Tuning a nanobody against a MoaD/ThiS family protein

The target is a MoaD/ThiS family protein from a Chloroflexota bacterium, possibly a single domain of it. The site is a helical surface and the loop that follows it, where charged and hydrophobic side chains sit close together.

Target sequence: MSEIAVRVRYFNVLAVYAGTKQAEVTLPAGTTVRGLLDRLVETNPDAFRRALVRGDALSSYLRVFRNDTLVGADGFDEPVAEGDQFMLFPAIAGGAGV

Starting nanobody, 121 residues: QVQLQESGGGLVQAGGSLRLSCAASRSIFSSYSMNWYRQPPGMQRELVATIGIFGGTRYADSVKGRFTISRDRARNTVYLQMNSLKPEDTGVYYCNALEVREGSGGRPQYWGQGTQVTVSS

Numbering is sequential along each chain, with no antibody scheme. The site runs from target Arg34 to Leu58. Every mutation is in the binder and is made on the incumbent, the best design so far. All structures here are models, and each verdict comes from computation, not a binding measurement.

1. Problem: What does Ser27Asn + Ser30Val do in CDR1? Ser27 grazes target Asp56, while Ser30 rests against it and makes a backbone hydrogen bond to target Arg49. Solution: The mutant is predicted to bind better and becomes the incumbent. Val30 keeps those contacts and adds target Val53, while Asn27 stays peripheral. Extra hydrophobic packing may help, but the mutations are not tested separately here.

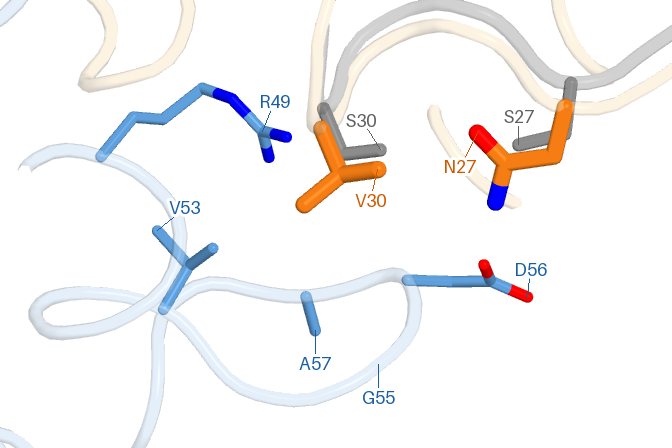
Ser27Asn + Ser30Val near target Arg49, Val53 and Asp56, with old side chains gray, new ones orange and target residues blue. In every panel, a dashed line is a polar contact in that particular model; a bond that most other predictions lack is treated as absent in the text.

2. Problem: How does Asn27Tyr fare, where Asn27 only brushes target Asp56? Solution: The modelled interaction gets much weaker, and no reliable binding pose emerges. So light a contact does not explain this, though a large ring might disturb CDR1.

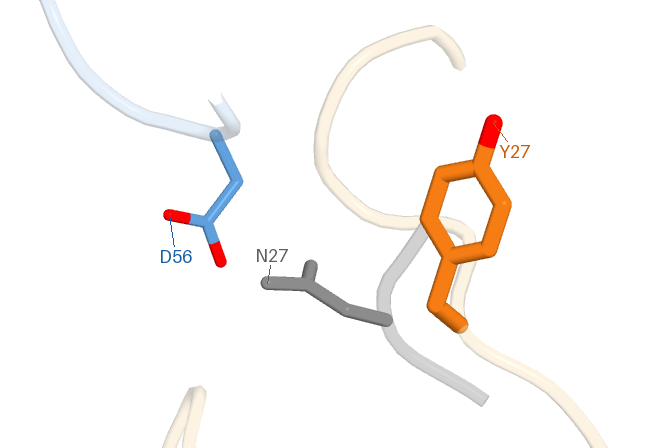
Asn27Tyr beside target Asp56.

3. Problem: Ser31 lies against target Arg49, so what happens with Ser31Asn? Solution: It is predicted to bind worse. Asn31 hydrogen-bonds to target Arg49, but Val30 loses its backbone bond to that arginine, and binder Glu102 loses contacts with target Thr43 and Asn44. The new bond seems to come at the expense of existing ones.

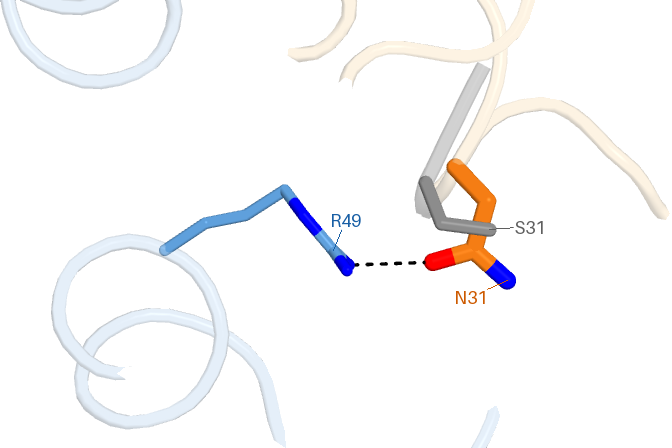
Ser31Asn beside target Arg49.

4. Problem: What about Ser31Asn + Arg101Lys? Ser31 contacts target Arg49, and Arg101 in CDR3 skims target Val41, Glu42 and Asn44. Solution: The modelled interaction gets weaker. Lys101 only grazes target Glu42, and binder Arg73 gains a hydrogen bond to the backbone of target Asp56. Asn31 again bonds to target Arg49 while Val30 lets go, so the same trade may be responsible.

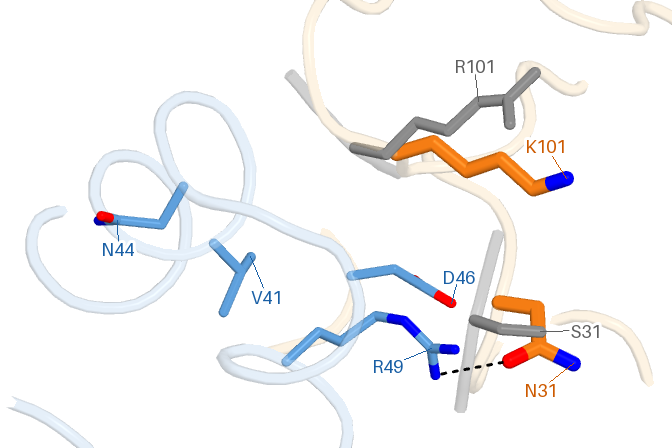
Ser31Asn + Arg101Lys with target Val41, Asn44, Asp46 and Arg49.

5. Problem: What does Ile53Phe do in CDR2? Ile53 sits against target Val41 and Arg49, and its backbone hydrogen-bonds to target Asp38. Solution: Predicted binding is far worse, with no trustworthy placement of the nanobody. The aromatic ring may be too bulky this close to the helix.

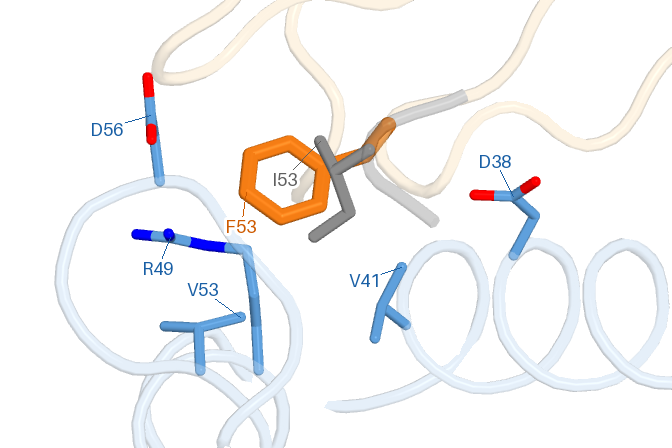
Ile53Phe with target Asp38, Val41 and Arg49.

6. Problem: Arg58 in CDR2 forms a salt bridge with target Glu42, so what follows from Arg58Pro? Solution: The modelled interaction becomes much weaker. Pro58 makes no lasting target contact, and binder Glu102 leaves target Asn44, although binder Arg73 gains a bond to the backbone of target Asp56. Both the lost charge and proline's backbone constraints could contribute.

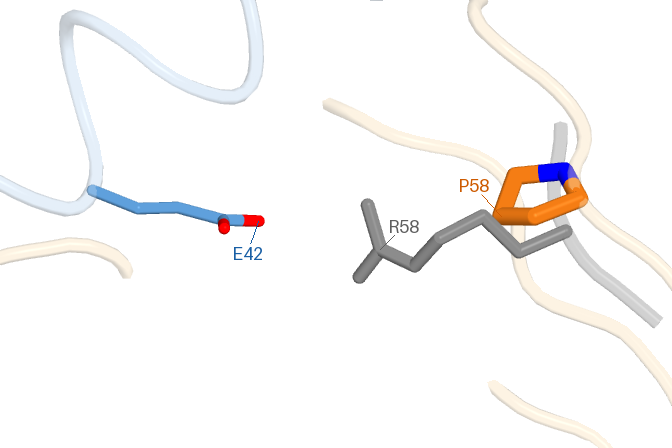
Arg58Pro near target Glu42.

7. Problem: How does Gly56Arg fare, given that the backbone of Gly56 hydrogen-bonds to target Asp38? Solution: This mutant is predicted to bind far worse, and its pose is uncertain. Although arginine complements aspartate in charge, the turn may need glycine's small size or flexibility.

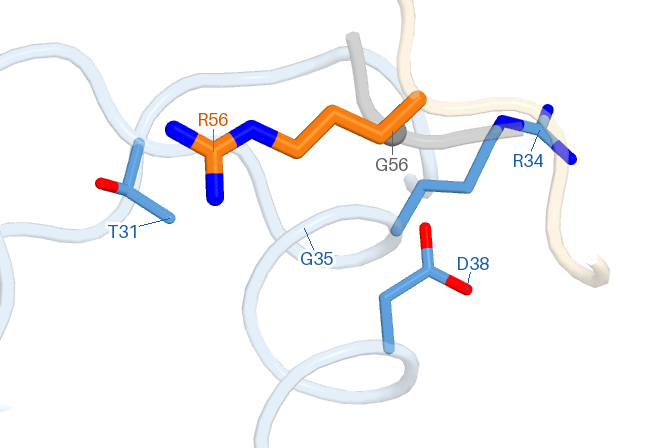
Gly56Arg with target Arg34, Gly35 and Asp38.

8. Problem: What comes of Ser31Tyr + Gly55Ala? Ser31 meets target Arg49, while Gly55 lightly touches target Arg34 and Asp38. Solution: Modelled binding weakens sharply, leaving no dependable pose. Tyrosine could crowd the arginine, or alanine could strain the CDR2 turn, and this pair cannot distinguish the two.

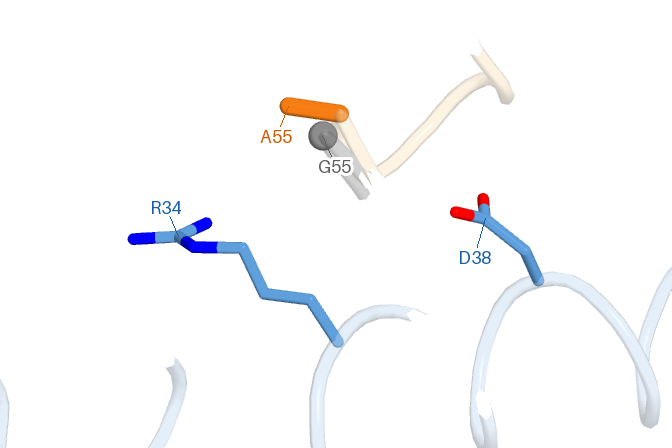
Gly55Ala near target Arg34 and Asp38.

9. Problem: What does Ile53Pro do? Ile53 contacts target Val41 and Arg49 and bonds through its backbone to target Asp38. Solution: The modelled interaction gets stronger, making this the new incumbent. Pro53 rests against target Asp38 without the hydrogen bond, and binder Glu102 leaves target Thr43 and Asn44. In exchange, Ser33 bonds to target Glu42, Arg73 bonds to the backbone of target Asp56, and Val100 reaches target Arg49. A compact, rigid residue may let the nanobody settle differently, where phenylalanine probably crowds it.

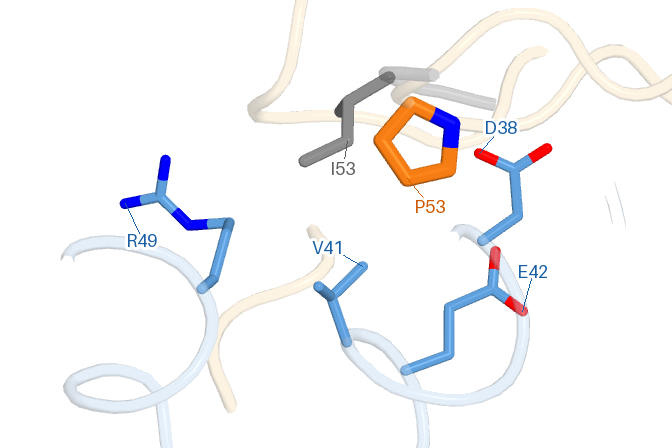
Ile53Pro with target Asp38, Val41, Glu42 and Arg49.

10. Problem: Asn27 now hydrogen-bonds to target Asp56, so how does the reversion Asn27Ser fare? Solution: It is predicted to bind better and takes over as incumbent. Ser27 only brushes target Asp56, but binder Phe29 now leans on that residue, while Phe54 loses target Leu52. The contacts give no clear explanation, though a small side chain may help CDR1 settle.

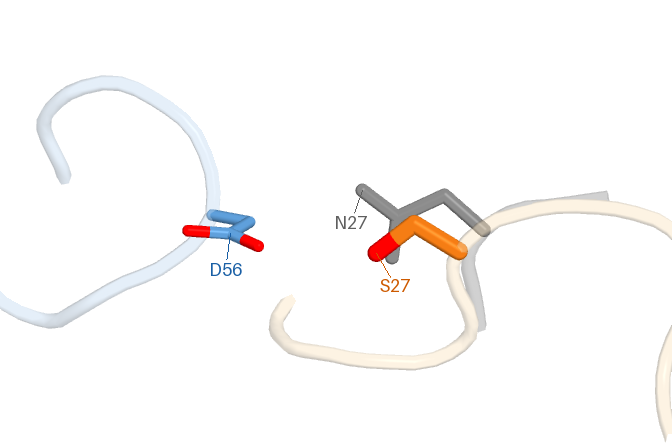
Asn27Ser beside target Asp56.

11. Problem: What is the effect of Gly52Ala, where Gly52 just reaches target Asp38 and Glu42? Solution: The prediction is for much worse binding, with no convincing pose. Even a methyl group may be too much between CDR2 and the helix.

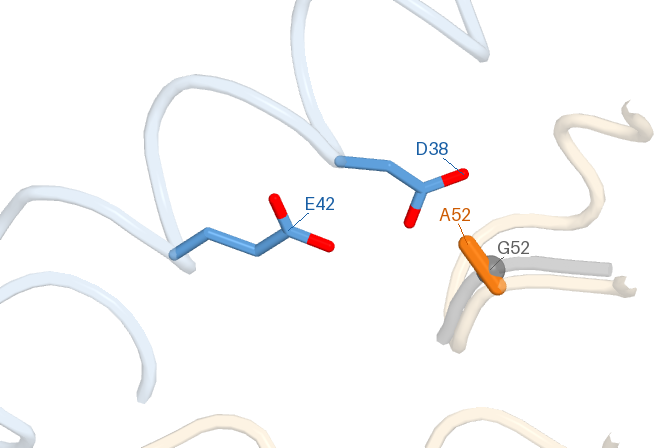
Gly52Ala near target Asp38 and Glu42.

12. Problem: What happens with Phe54Gln? Phe54 nestles among target Leu37, Asp38, Val41, Val53 and Leu58, with backbone hydrogen bonds to target Arg34 and Asp38. Solution: The modelled interaction is far weaker, and the nanobody cannot be placed reliably. Polar glutamine is probably a poor substitute for a ring in this largely hydrophobic pocket.

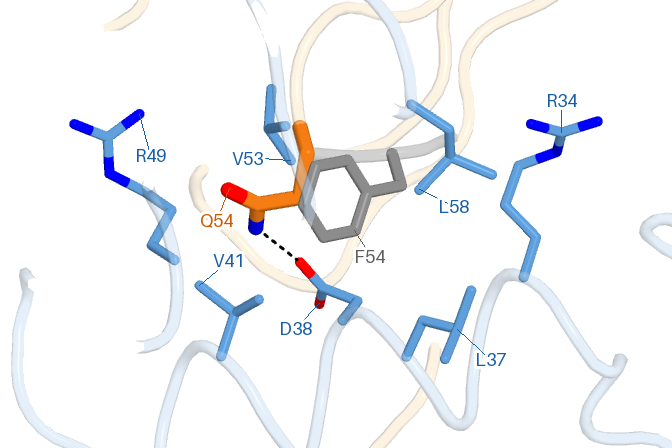
Phe54Gln among target Leu37, Asp38, Val41, Val53 and Leu58.

13. Problem: How does Gly56Asp affect the position whose backbone bonds to target Asp38? Solution: It is predicted to bind much worse. The new aspartate keeps that bond, adds one to target Thr32 and touches target Gly35, but sits near the like charge of target Asp38. Repulsion may contribute, yet arginine also fares badly, so losing glycine is the likelier common cause.

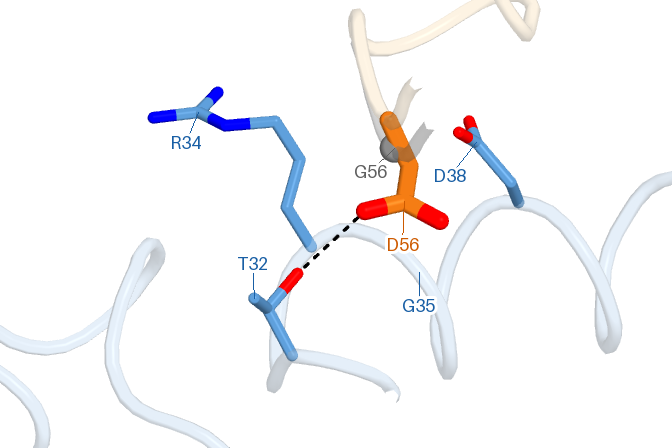
Gly56Asp with target Thr32, Gly35 and Asp38.

14. Problem: What does Ser31Arg + Ser33Leu do? Ser31 now only skims target Arg49, and Ser33 hydrogen-bonds to target Glu42. Solution: The modelled interaction weakens. Arg31 remains a glancing contact, while Leu33 lies against target Glu42 with no hydroxyl to bond to it. That loss is a plausible cause, but neither mutation is isolated.

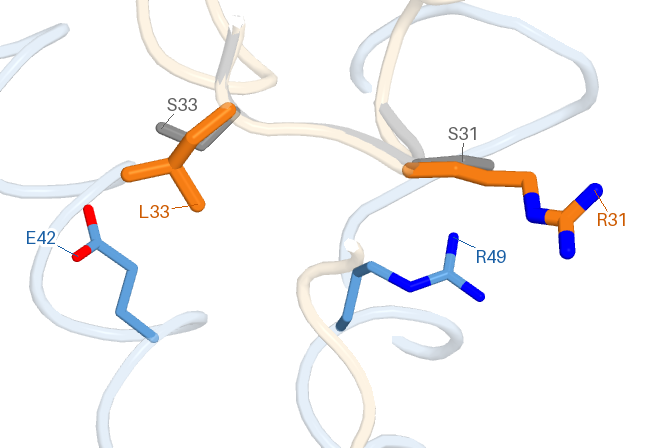
Ser31Arg + Ser33Leu near target Glu42 and Arg49.

15. Problem: Val100 in CDR3 sits against target Val41 and Arg49, so what does Val100Ile change? Solution: Predicted binding is about the same, and the incumbent stays. Ile100 touches the same residues, while binder Ser33 loses its bond to target Glu42. The extra carbon appears tolerated without adding anything useful.

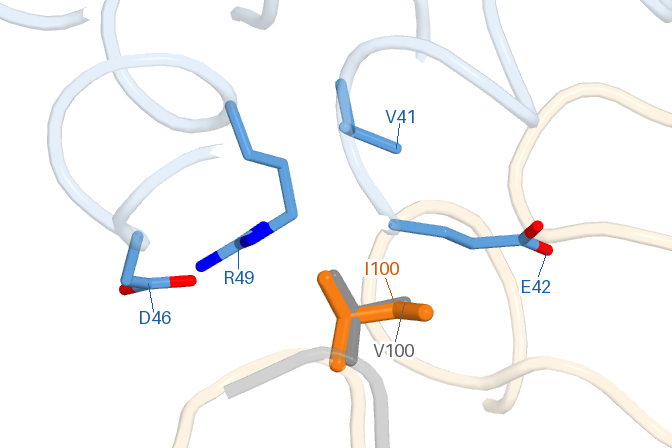
Val100Ile with target Val41, Glu42 and Arg49.

16. Problem: How does Phe29Ile + Val100Trp fare? Phe29 leans on target Asp56, and Val100 on target Val41 and Arg49. Solution: The mutant is predicted to bind far worse, and no credible pose is found. Tryptophan may overfill a space that accepts valine or isoleucine, but losing the Phe29 ring could matter too.

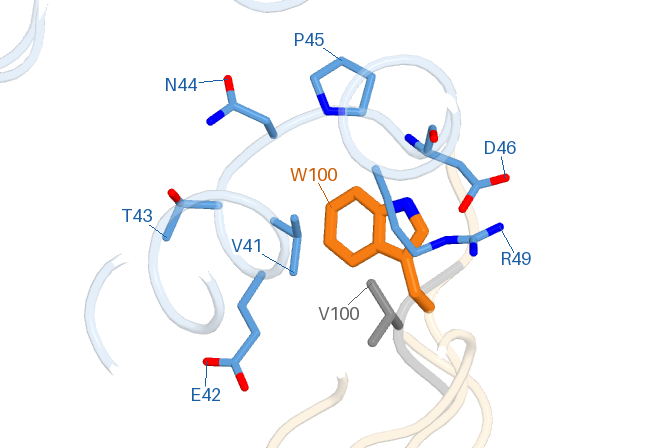
Val100Trp with target Val41, Glu42, Asp46 and Arg49.

The best design is mutant 10. With position 27 back to serine, it differs from the start by only Ser30Val + Ile53Pro. It is predicted to bind far better, and its interface is modelled with confidence.

Final sequence: QVQLQESGGGLVQAGGSLRLSCAASRSIFVSYSMNWYRQPPGMQRELVATIGPFGGTRYADSVKGRFTISRDRARNTVYLQMNSLKPEDTGVYYCNALEVREGSGGRPQYWGQGTQVTVSS

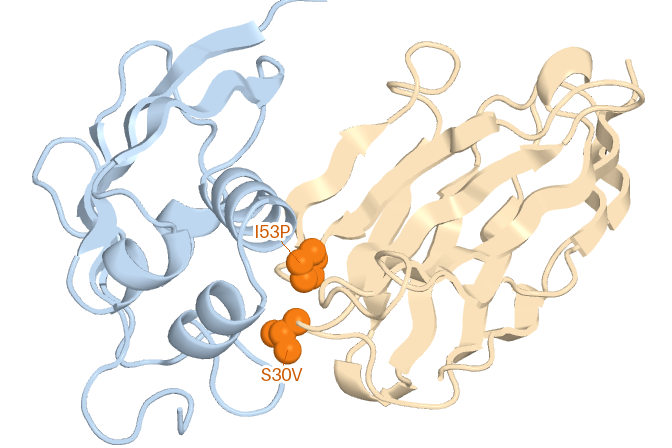
The final complex, with the target pale blue, the binder pale orange and side chains that differ from the start as orange spheres.

So what does this target want from a binder? The predictions favor a compact CDR2 that sets Phe54 into the pocket lined by target Leu37, Val41, Val53 and Leu58. Around that ring, they favor rigid Pro53 and the existing glycines at 52 and 56, with backbone hydrogen bonds to target Arg34 and Asp38.

On the flanks, they favor modest aliphatic side chains: Val30 against the target loop, bonding through its backbone to target Arg49, and valine or isoleucine at 100 against target Val41. Small serines suit binder positions 27, 31 and 33. Binder Phe29 and Arg73 meet target Asp56, the latter with a salt bridge, while Arg101 and Arg107 touch target Asp46 and Glu42, though none of these is tested alone.

The predictions argue against large rings at binder positions 27 and 53, glutamine at 54, proline at 58, and side chains at 52 or 56. They also discourage adding a hydrogen bond that displaces an existing one, as Asn31 appears to do.